Engineer: The target is a Mut7-C RNase domain-containing protein from Syntrophobacteraceae, possibly just one domain of it.

Its sequence is: MSERPSPEKRFVVDIMLGKVAKWLRILGFDARCLRVDSSAQVTRFREEGRIIVTRRRQWCGSTGVFCLTSNDPSEQLKELIAAVPIRLEELRPLRRCILCNLDLEVLPRDRVFGRVPDFVFETNECFHHCPGCGRIYWPGTHLVRMVERMRRELNWSG

The starting design, a 63-residue minibinder, is: MTEEEYNEEVLDRLEELKDEAESGILDSDTFLELLMAVIEDGDYSKEVRAEAYQARYMWQLLN

Structure prediction before any mutation:
């Protein structure tokens, strides 16, 4: 079961939910963030296989559209994870650029030297970068703690 | 207190500050300045400073 990866879930998140889009990218999902203004857009994104996330009532009730009710981004993310659903085994931290939504690429350590503070370089073995904006990402305890906290708050055992 | 125990205590306090910032109790600018104070203080271990750096980095990306 875990050996047959399903196609990655991909999202379109209404621009009013920008933090949800960024969190989805942290969790490893392709999440476009844009204003959803027309039924033609909704139809097109659905045909592309994207899950649409919004709080605008006029799109609610359509197949493939998830309407979030809370005003709080943490609660919005919890709603989405439960409703899709998003499963723990689908998470791919360090896969997506939080800002650009591009796939991150592995960056060899010899190309990182001088681009992060020495204490970051010295305490981390693996680095990634965004080919679009050049931002460098790495697997720190803080990132792990962010995901673990989300797991506890959601009872994400399955 | 061992150095490892001290580092863990500092990391726990950084997490508490993040919680306060997320809830709005602590404003974002003050939170970032507190993180920067840890980042710039050579008396903290490299591990603690790296974690504070990542916390600031991620916060600015998310917010």

Where does it sit?

Analyst: The binder's third helix lies along a surface running from target Phe119 past Trp138 and His142 to Trp23, while its first helix faces target Arg145 and Arg149. All structures and binding effects here are computed, and none has been tested experimentally.

Engineer: The starting design is our template. Binder Tyr57 rests against target Trp138 and hydrogen-bonds to the backbone of Ile136. After the Y57H mutation, is binding going down?

Analyst: Yes, it is predicted to go down. Histidine only grazes those residues, probably because its smaller, more polar ring covers the tryptophan poorly. The template stays.

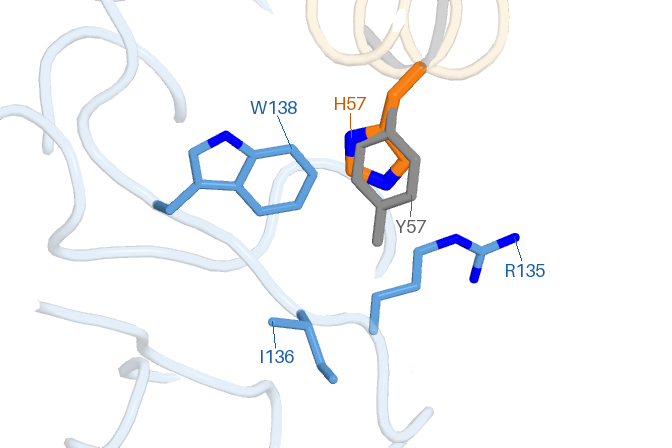
Y57H near target Arg135, Ile136 and Trp138, with the old side chain in gray, the new one in orange and target residues in blue. Here and below, any dashes link polar atoms that lie close in one sampled model; a bond that most other predictions lack is treated as absent in the text.

Engineer: Binder Leu61 nestles among target Ile98, Leu99, Arg135 and Tyr137, and its backbone hydrogen-bonds to Lys22. Does L61R undermine what the template already does well?

Analyst: Yes, the prediction is that it undermines it severely. The mutant has no reliable placement on the target. A positive charge likely fits badly in a greasy pocket bordered by arginine and lysine.

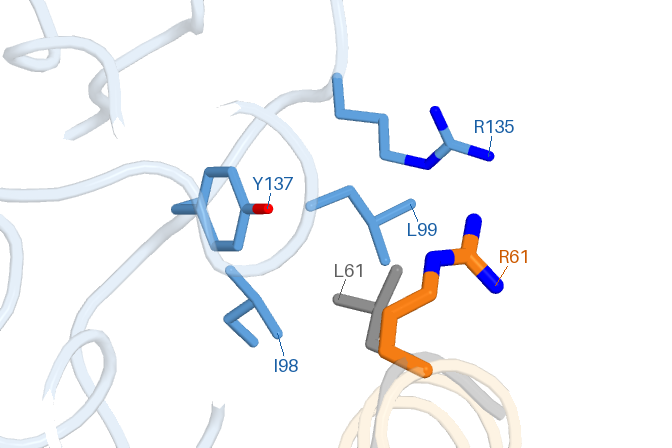
L61R with target Ile98, Leu99, Arg135 and Tyr137.

Engineer: Binder Tyr53 lies against target Pro117, Phe119, Val120 and Trp138. Does Y53R make the binder stickier?

Analyst: No, far less sticky in the model, which cannot settle on a bound arrangement. This nonpolar cluster presumably suits a broad ring better than a flexible, charged chain.

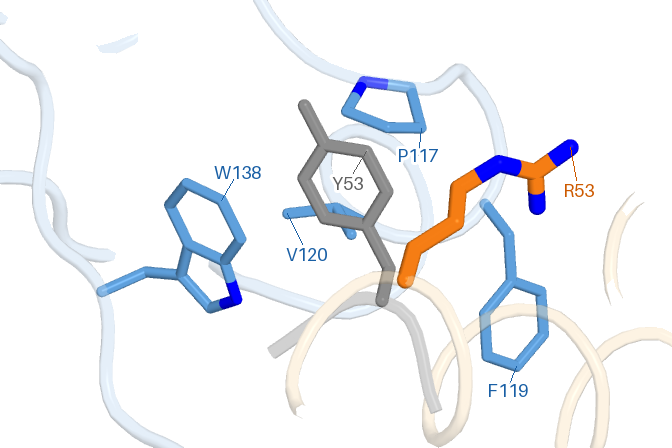
Y53R with target Pro117, Phe119, Val120 and Trp138.

Engineer: Binder Glu51 touches target Thr141 and hydrogen-bonds to it and to the backbone there and at His142. Quick sanity check on E51L: gain, loss, or wash?

Analyst: A predicted loss. Leucine only brushes Thr141, so it seems to surrender the hydrogen bonds and supply little packing in return.

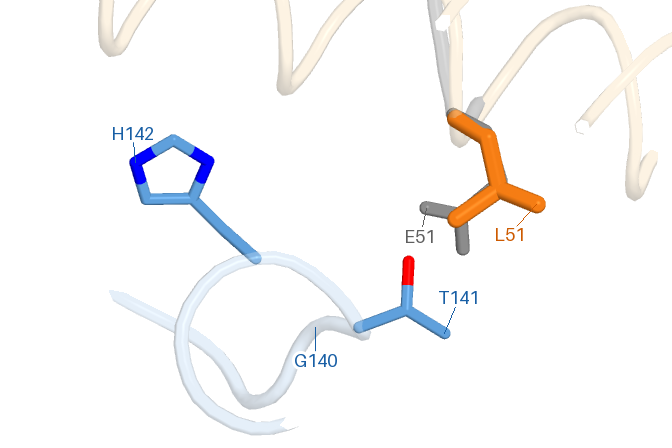
E51L with target Gly140, Thr141 and His142.

Engineer: Binder Ala50 sits against target Phe119 and Val120. So if I introduce A50V, does binding go down?

Analyst: Yes, it is expected to drop. Valine keeps Phe119 but trades Val120 for Thr123. Nearby contacts rearrange, and binder Glu51 loses its hydrogen bond to the backbone of target His142. The branched side chain may nudge the helix out of a close fit.

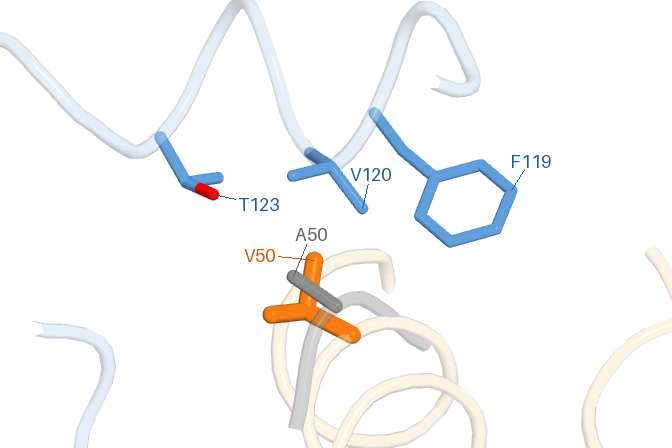
A50V with target Phe119, Val120 and Thr123.

Engineer: Back to binder Leu61, in the pocket by target Ile98 and Leu99. Can you tell me how binding shifts, if at all, with L61K?

Analyst: The prediction shifts sharply downward, again without a trustworthy bound structure. Lysine and arginine fare alike, which suggests that this pocket resists a positive charge whatever its shape.

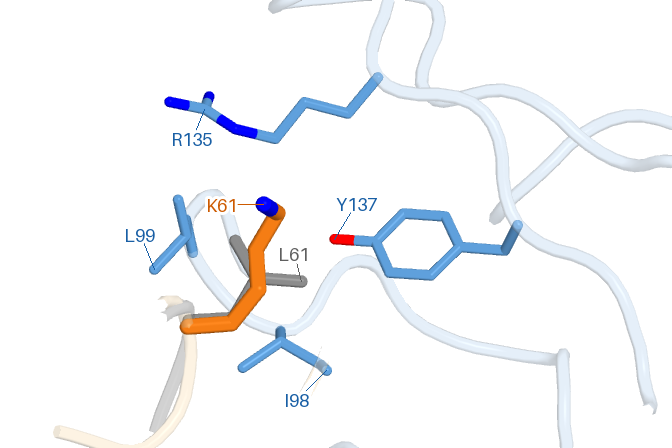
L61K with target Ile98, Leu99, Arg135 and Tyr137.

Engineer: Binder Leu62 leans on target Lys22, Trp23 and Ile26. After L62E, is binding going down?

Analyst: No, it stays about level in the model. Glutamate still meets Trp23 and Ile26 and hydrogen-bonds to Trp23 and His142, while binder Glu51, Gln54 and Ala55 lose contacts with that histidine. The gains and losses may cancel. The template keeps leucine.

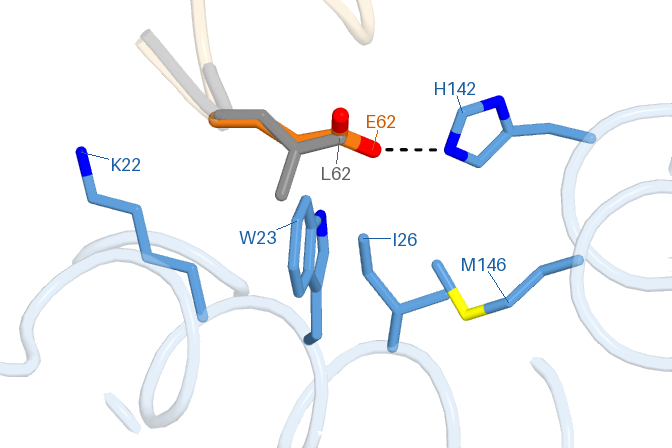
L62E with target Lys22, Trp23, Ile26, His142 and Met146.

Engineer: Binder Glu51 still has its hydrogen bonds at target Thr141 and His142. Does E51F undermine what the template does well?

Analyst: No, it builds on it, with a large predicted gain. The ring lies against Thr141, His142 and Arg145. Binder Glu15 gains packing and a salt bridge with target Arg145, and binder Gln54 reaches target Leu143, though binder Lys18 loosens from His142. A broad, flat ring apparently spans a surface that leucine could not, more than repaying the lost hydrogen bonds. This mutant becomes the template.

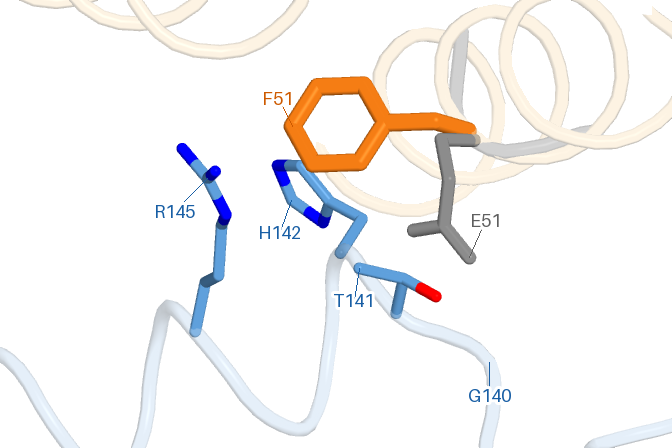
E51F with target Gly140, Thr141, His142 and Arg145.

Engineer: Binder Ile25 is in a loop and has no lasting contact with the target. Does I25E make the binder stickier?

Analyst: Yes, stickier by prediction, and I25E joins E51F in the template. Glutamate doesn't engage the target either, so the contacts don't explain the gain. A more water-friendly loop or extra negative charge toward a basic site might help, but both are guesses.

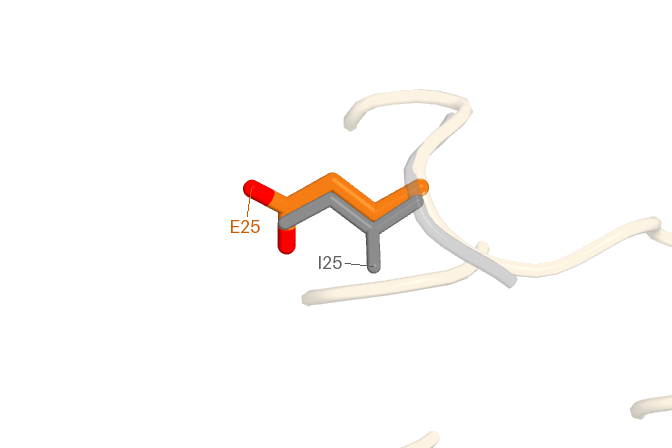
I25E, with no target residue close enough to be drawn.

Engineer: In this template, binder Asp12 on the first helix forms a salt bridge with target Arg145. Quick sanity check on D12E: gain, loss, or wash?

Analyst: A computed wash. The longer acid makes no persistent contact, and binder Glu15 and Phe51 stop packing against Arg145. Other acids around that arginine may cover for it. Aspartate stays.

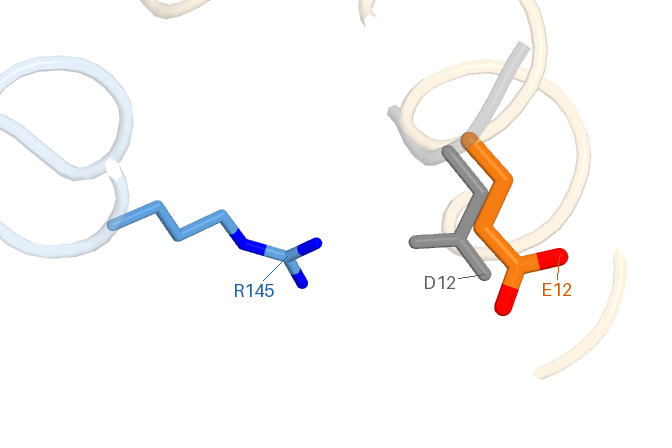
D12E with target Arg145.

Engineer: Binder Leu17, also on the first helix, makes no regular contact with the target. If I introduce L17Y, does binding go down?

Analyst: No, it is predicted to hold steady. Tyrosine stays clear of the interface too, which is probably why it matters little, although binder Leu61 loses touch with target Tyr137. The template is unchanged.

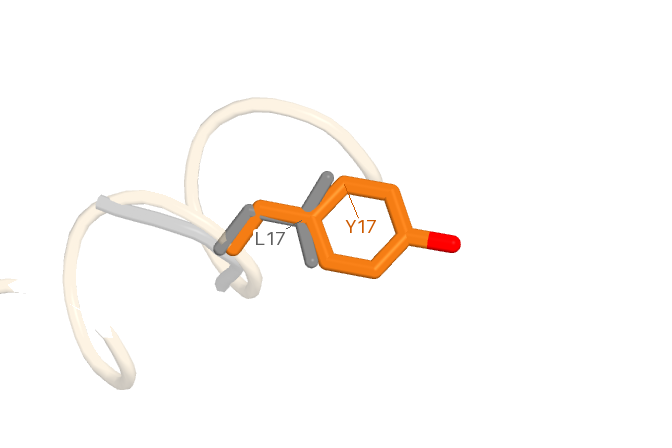
L17Y, with no target residue near enough to be shown.

Engineer: Binder Phe51 covers target Thr141, His142 and Arg145. How does binding shift, if at all, with F51L?

Analyst: It shifts far downward in the model. Leucine reaches only Thr141. Binder Gln54 loses its contact with target Gly140 and its hydrogen bond to the His142 backbone, and binder Glu15 no longer lies against target Arg145. Leucine has now trailed both glutamate and phenylalanine, so being hydrophobic appears insufficient here. Phenylalanine stays.

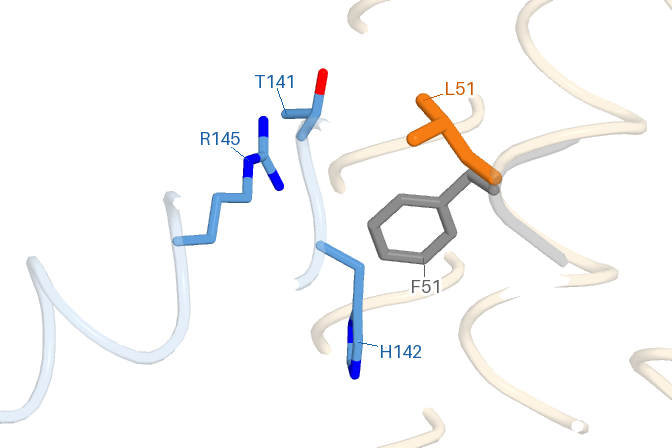
F51L with target Thr141, His142 and Arg145.

Engineer: Binder Lys18 now just skims target His142 and Met146. After K18E, is binding going down?

Analyst: No, it is predicted to go up instead. Glutamate hydrogen-bonds to His142, and binder Glu22 gains a salt bridge with target Lys19. In the starting design, the binder's lysine sat close to target Arg149, so reversing its charge plausibly suits this positive area as well. K18E is carried into the template.

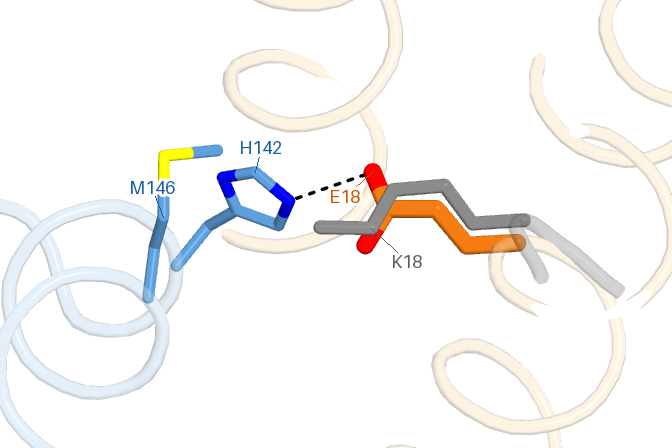
K18E with target His142 and Met146.

Engineer: Binder Leu62 still contacts target Lys22, Trp23 and Ile26. Does L62I undermine what the template does well?

Analyst: No, it keeps pace in the predictions. Isoleucine retains Trp23 and Ile26 and exchanges Lys22 for Lys19. Together with the glutamate mutant, that suggests a forgiving position at the end of the helix. Leucine remains.

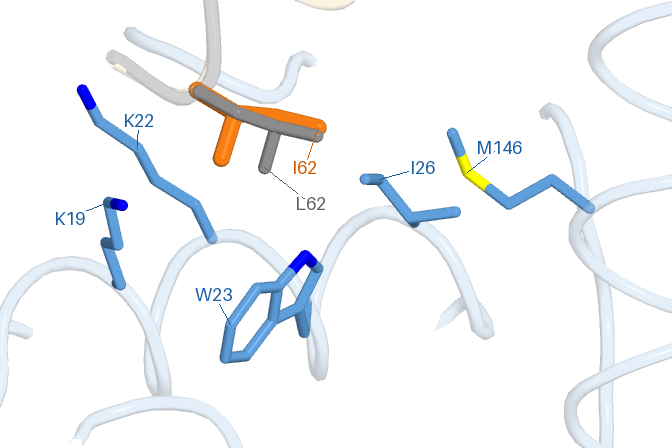
L62I with target Lys19, Lys22, Trp23, Ile26 and Met146.

Engineer: Binder Asp19 makes a salt bridge with target Arg149. Does D19Y make the binder stickier?

Analyst: No, it is modelled as about equally sticky. Tyrosine lies along Arg149 and hydrogen-bonds to target Glu153, while binder Glu22 switches its salt bridge from target Lys19 to Arg149. It looks like an even trade, and the template keeps aspartate.

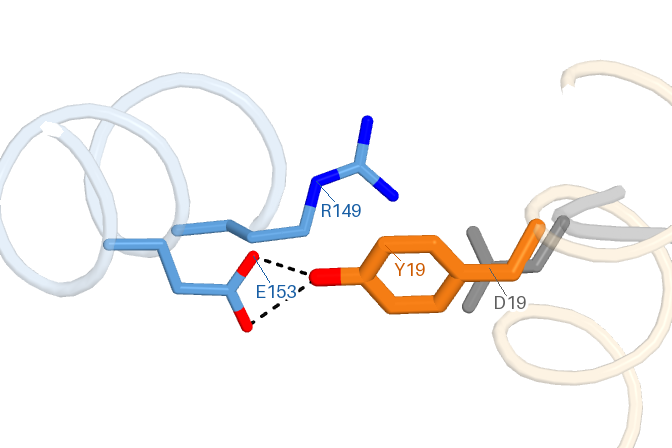
D19Y with target Arg149 and Glu153.

Engineer: Back to binder Phe51, against target Thr141, His142 and Arg145. Quick check on F51Y: gain, loss, or wash?

Analyst: A predicted wash. Tyrosine meets the same residues, though binder Glu15 loses its packing against Arg145. The shared ring seems to be what counts, with no evident benefit from the hydroxyl. Phenylalanine is retained.

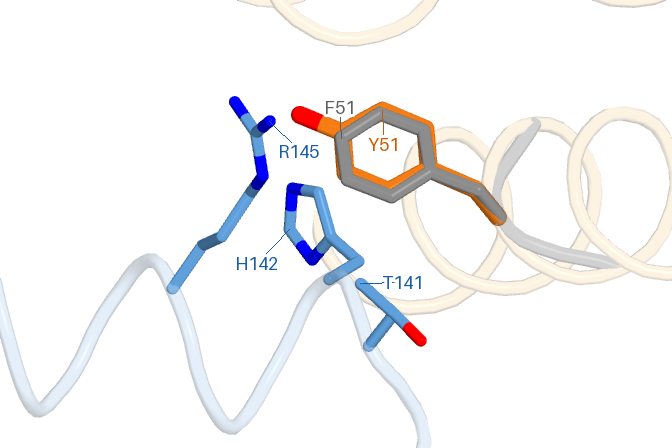
F51Y with target Thr141, His142 and Arg145.

Engineer: Binder Tyr57 now rests on target Arg135 and Trp138 and hydrogen-bonds to the Ile136 backbone. If I introduce Y57F, does binding go down?

Analyst: No, it is expected to hold steady. Phenylalanine lies against target Tyr137 and Trp138 without that hydrogen bond, and binder Glu22 loses its bridge to target Lys19. So the earlier drop with histidine more likely reflects poor ring contact than the missing hydroxyl. Tyrosine stays.

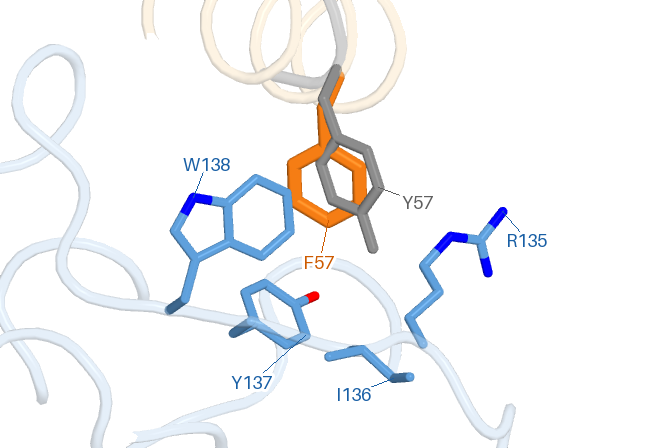
Y57F with target Arg135, Ile136, Tyr137 and Trp138.

Engineer: Binder Ala55 sits against target His142. How does binding shift, if at all, with A55Y?

Analyst: The computed shift is steeply downward. Tyrosine still touches His142, but binder Phe51 loses that histidine, binder Glu15 loses its packing against target Arg145, and binder Gln54 moves a backbone hydrogen bond from target Leu143 to Thr141. Despite some new contacts elsewhere, the bulky ring probably crowds out its neighbors. Alanine stays.

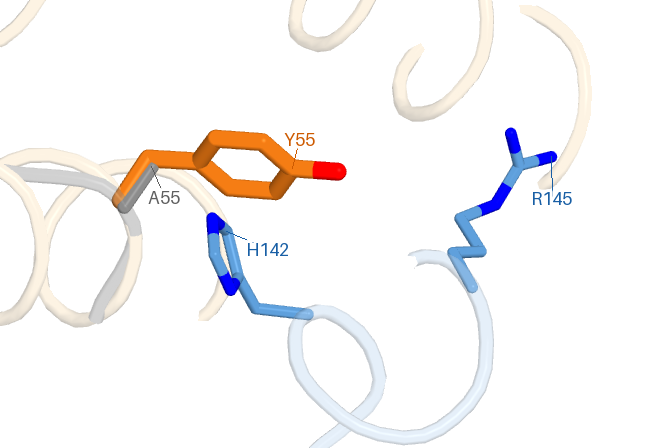
A55Y with target His142 and Arg145.

Engineer: Binder Glu22 forms a salt bridge with target Lys19. After E22N, is binding going down?

Analyst: No, it is predicted to stay level. Asparagine finds no stable partner on the target. That bridge also vanished without a clear cost in the D19Y and Y57F mutants, so it probably contributes little. The template stands.

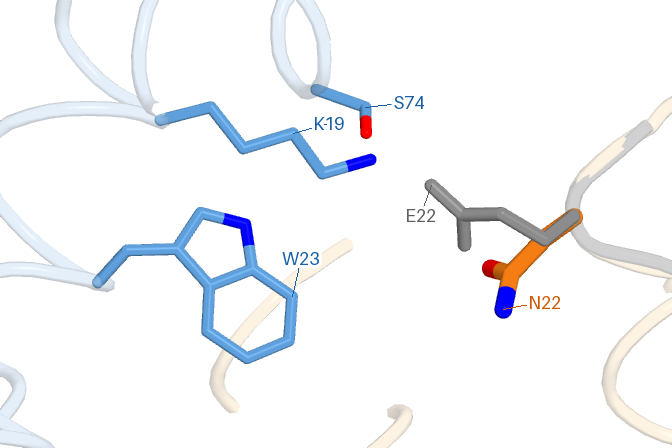
E22N with target Lys19, Trp23 and Ser74.

Engineer: Which design comes out best overall?

Analyst: The template carrying E51F, I25E and K18E. It is predicted to bind far better than the start, and its interface is modelled with confidence.

Its sequence is: MTEEEYNEEVLDRLEELEDEAESGELDSDTFLELLMAVIEDGDYSKEVRAFAYQARYMWQLLN

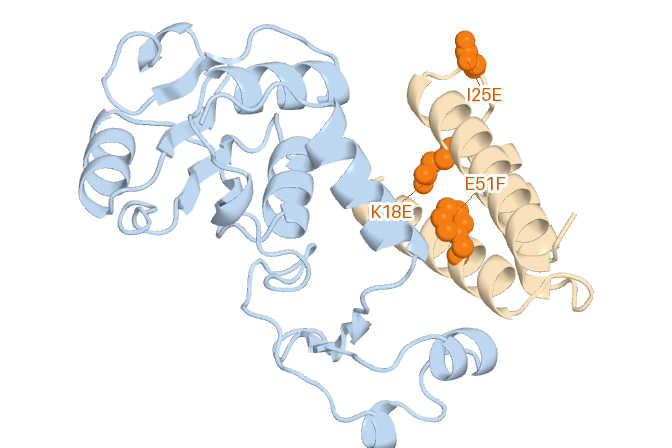
The whole final complex, with the target in pale blue, the binder in pale orange and the side chains that differ from the start as orange spheres.

Engineer: So what does this target want from a binder?

Analyst: The predictions favor a third helix with large rings and small side chains in the right places. Binder position 51 does best with phenylalanine or tyrosine across target Thr141, His142 and Arg145. Position 57 takes either of those rings against target Trp138, Tyr53 suits the cluster around target Phe119, and Leu61 suits the pocket by target Ile98 and Leu99. Alanine is preferred at 50 and 55, where room seems tight. Binder Gln54, which hydrogen-bonds to the target backbone, and Met58, which fills a largely nonpolar patch, also look central, though neither is tested by a mutation.

On the first helix, the predictions favor acids facing the target's basic patch, notably glutamate at 18 beside target His142, although the individual salt bridges from binder positions 12, 19 and 22 appear dispensable. Glutamate at 25 helps for reasons the contacts don't reveal, and positions 17 and 62 tolerate the changes tried. The predictions argue against arginine at 53, either arginine or lysine at 61, leucine at 51, histidine at 57, and extra bulk at 50 or 55.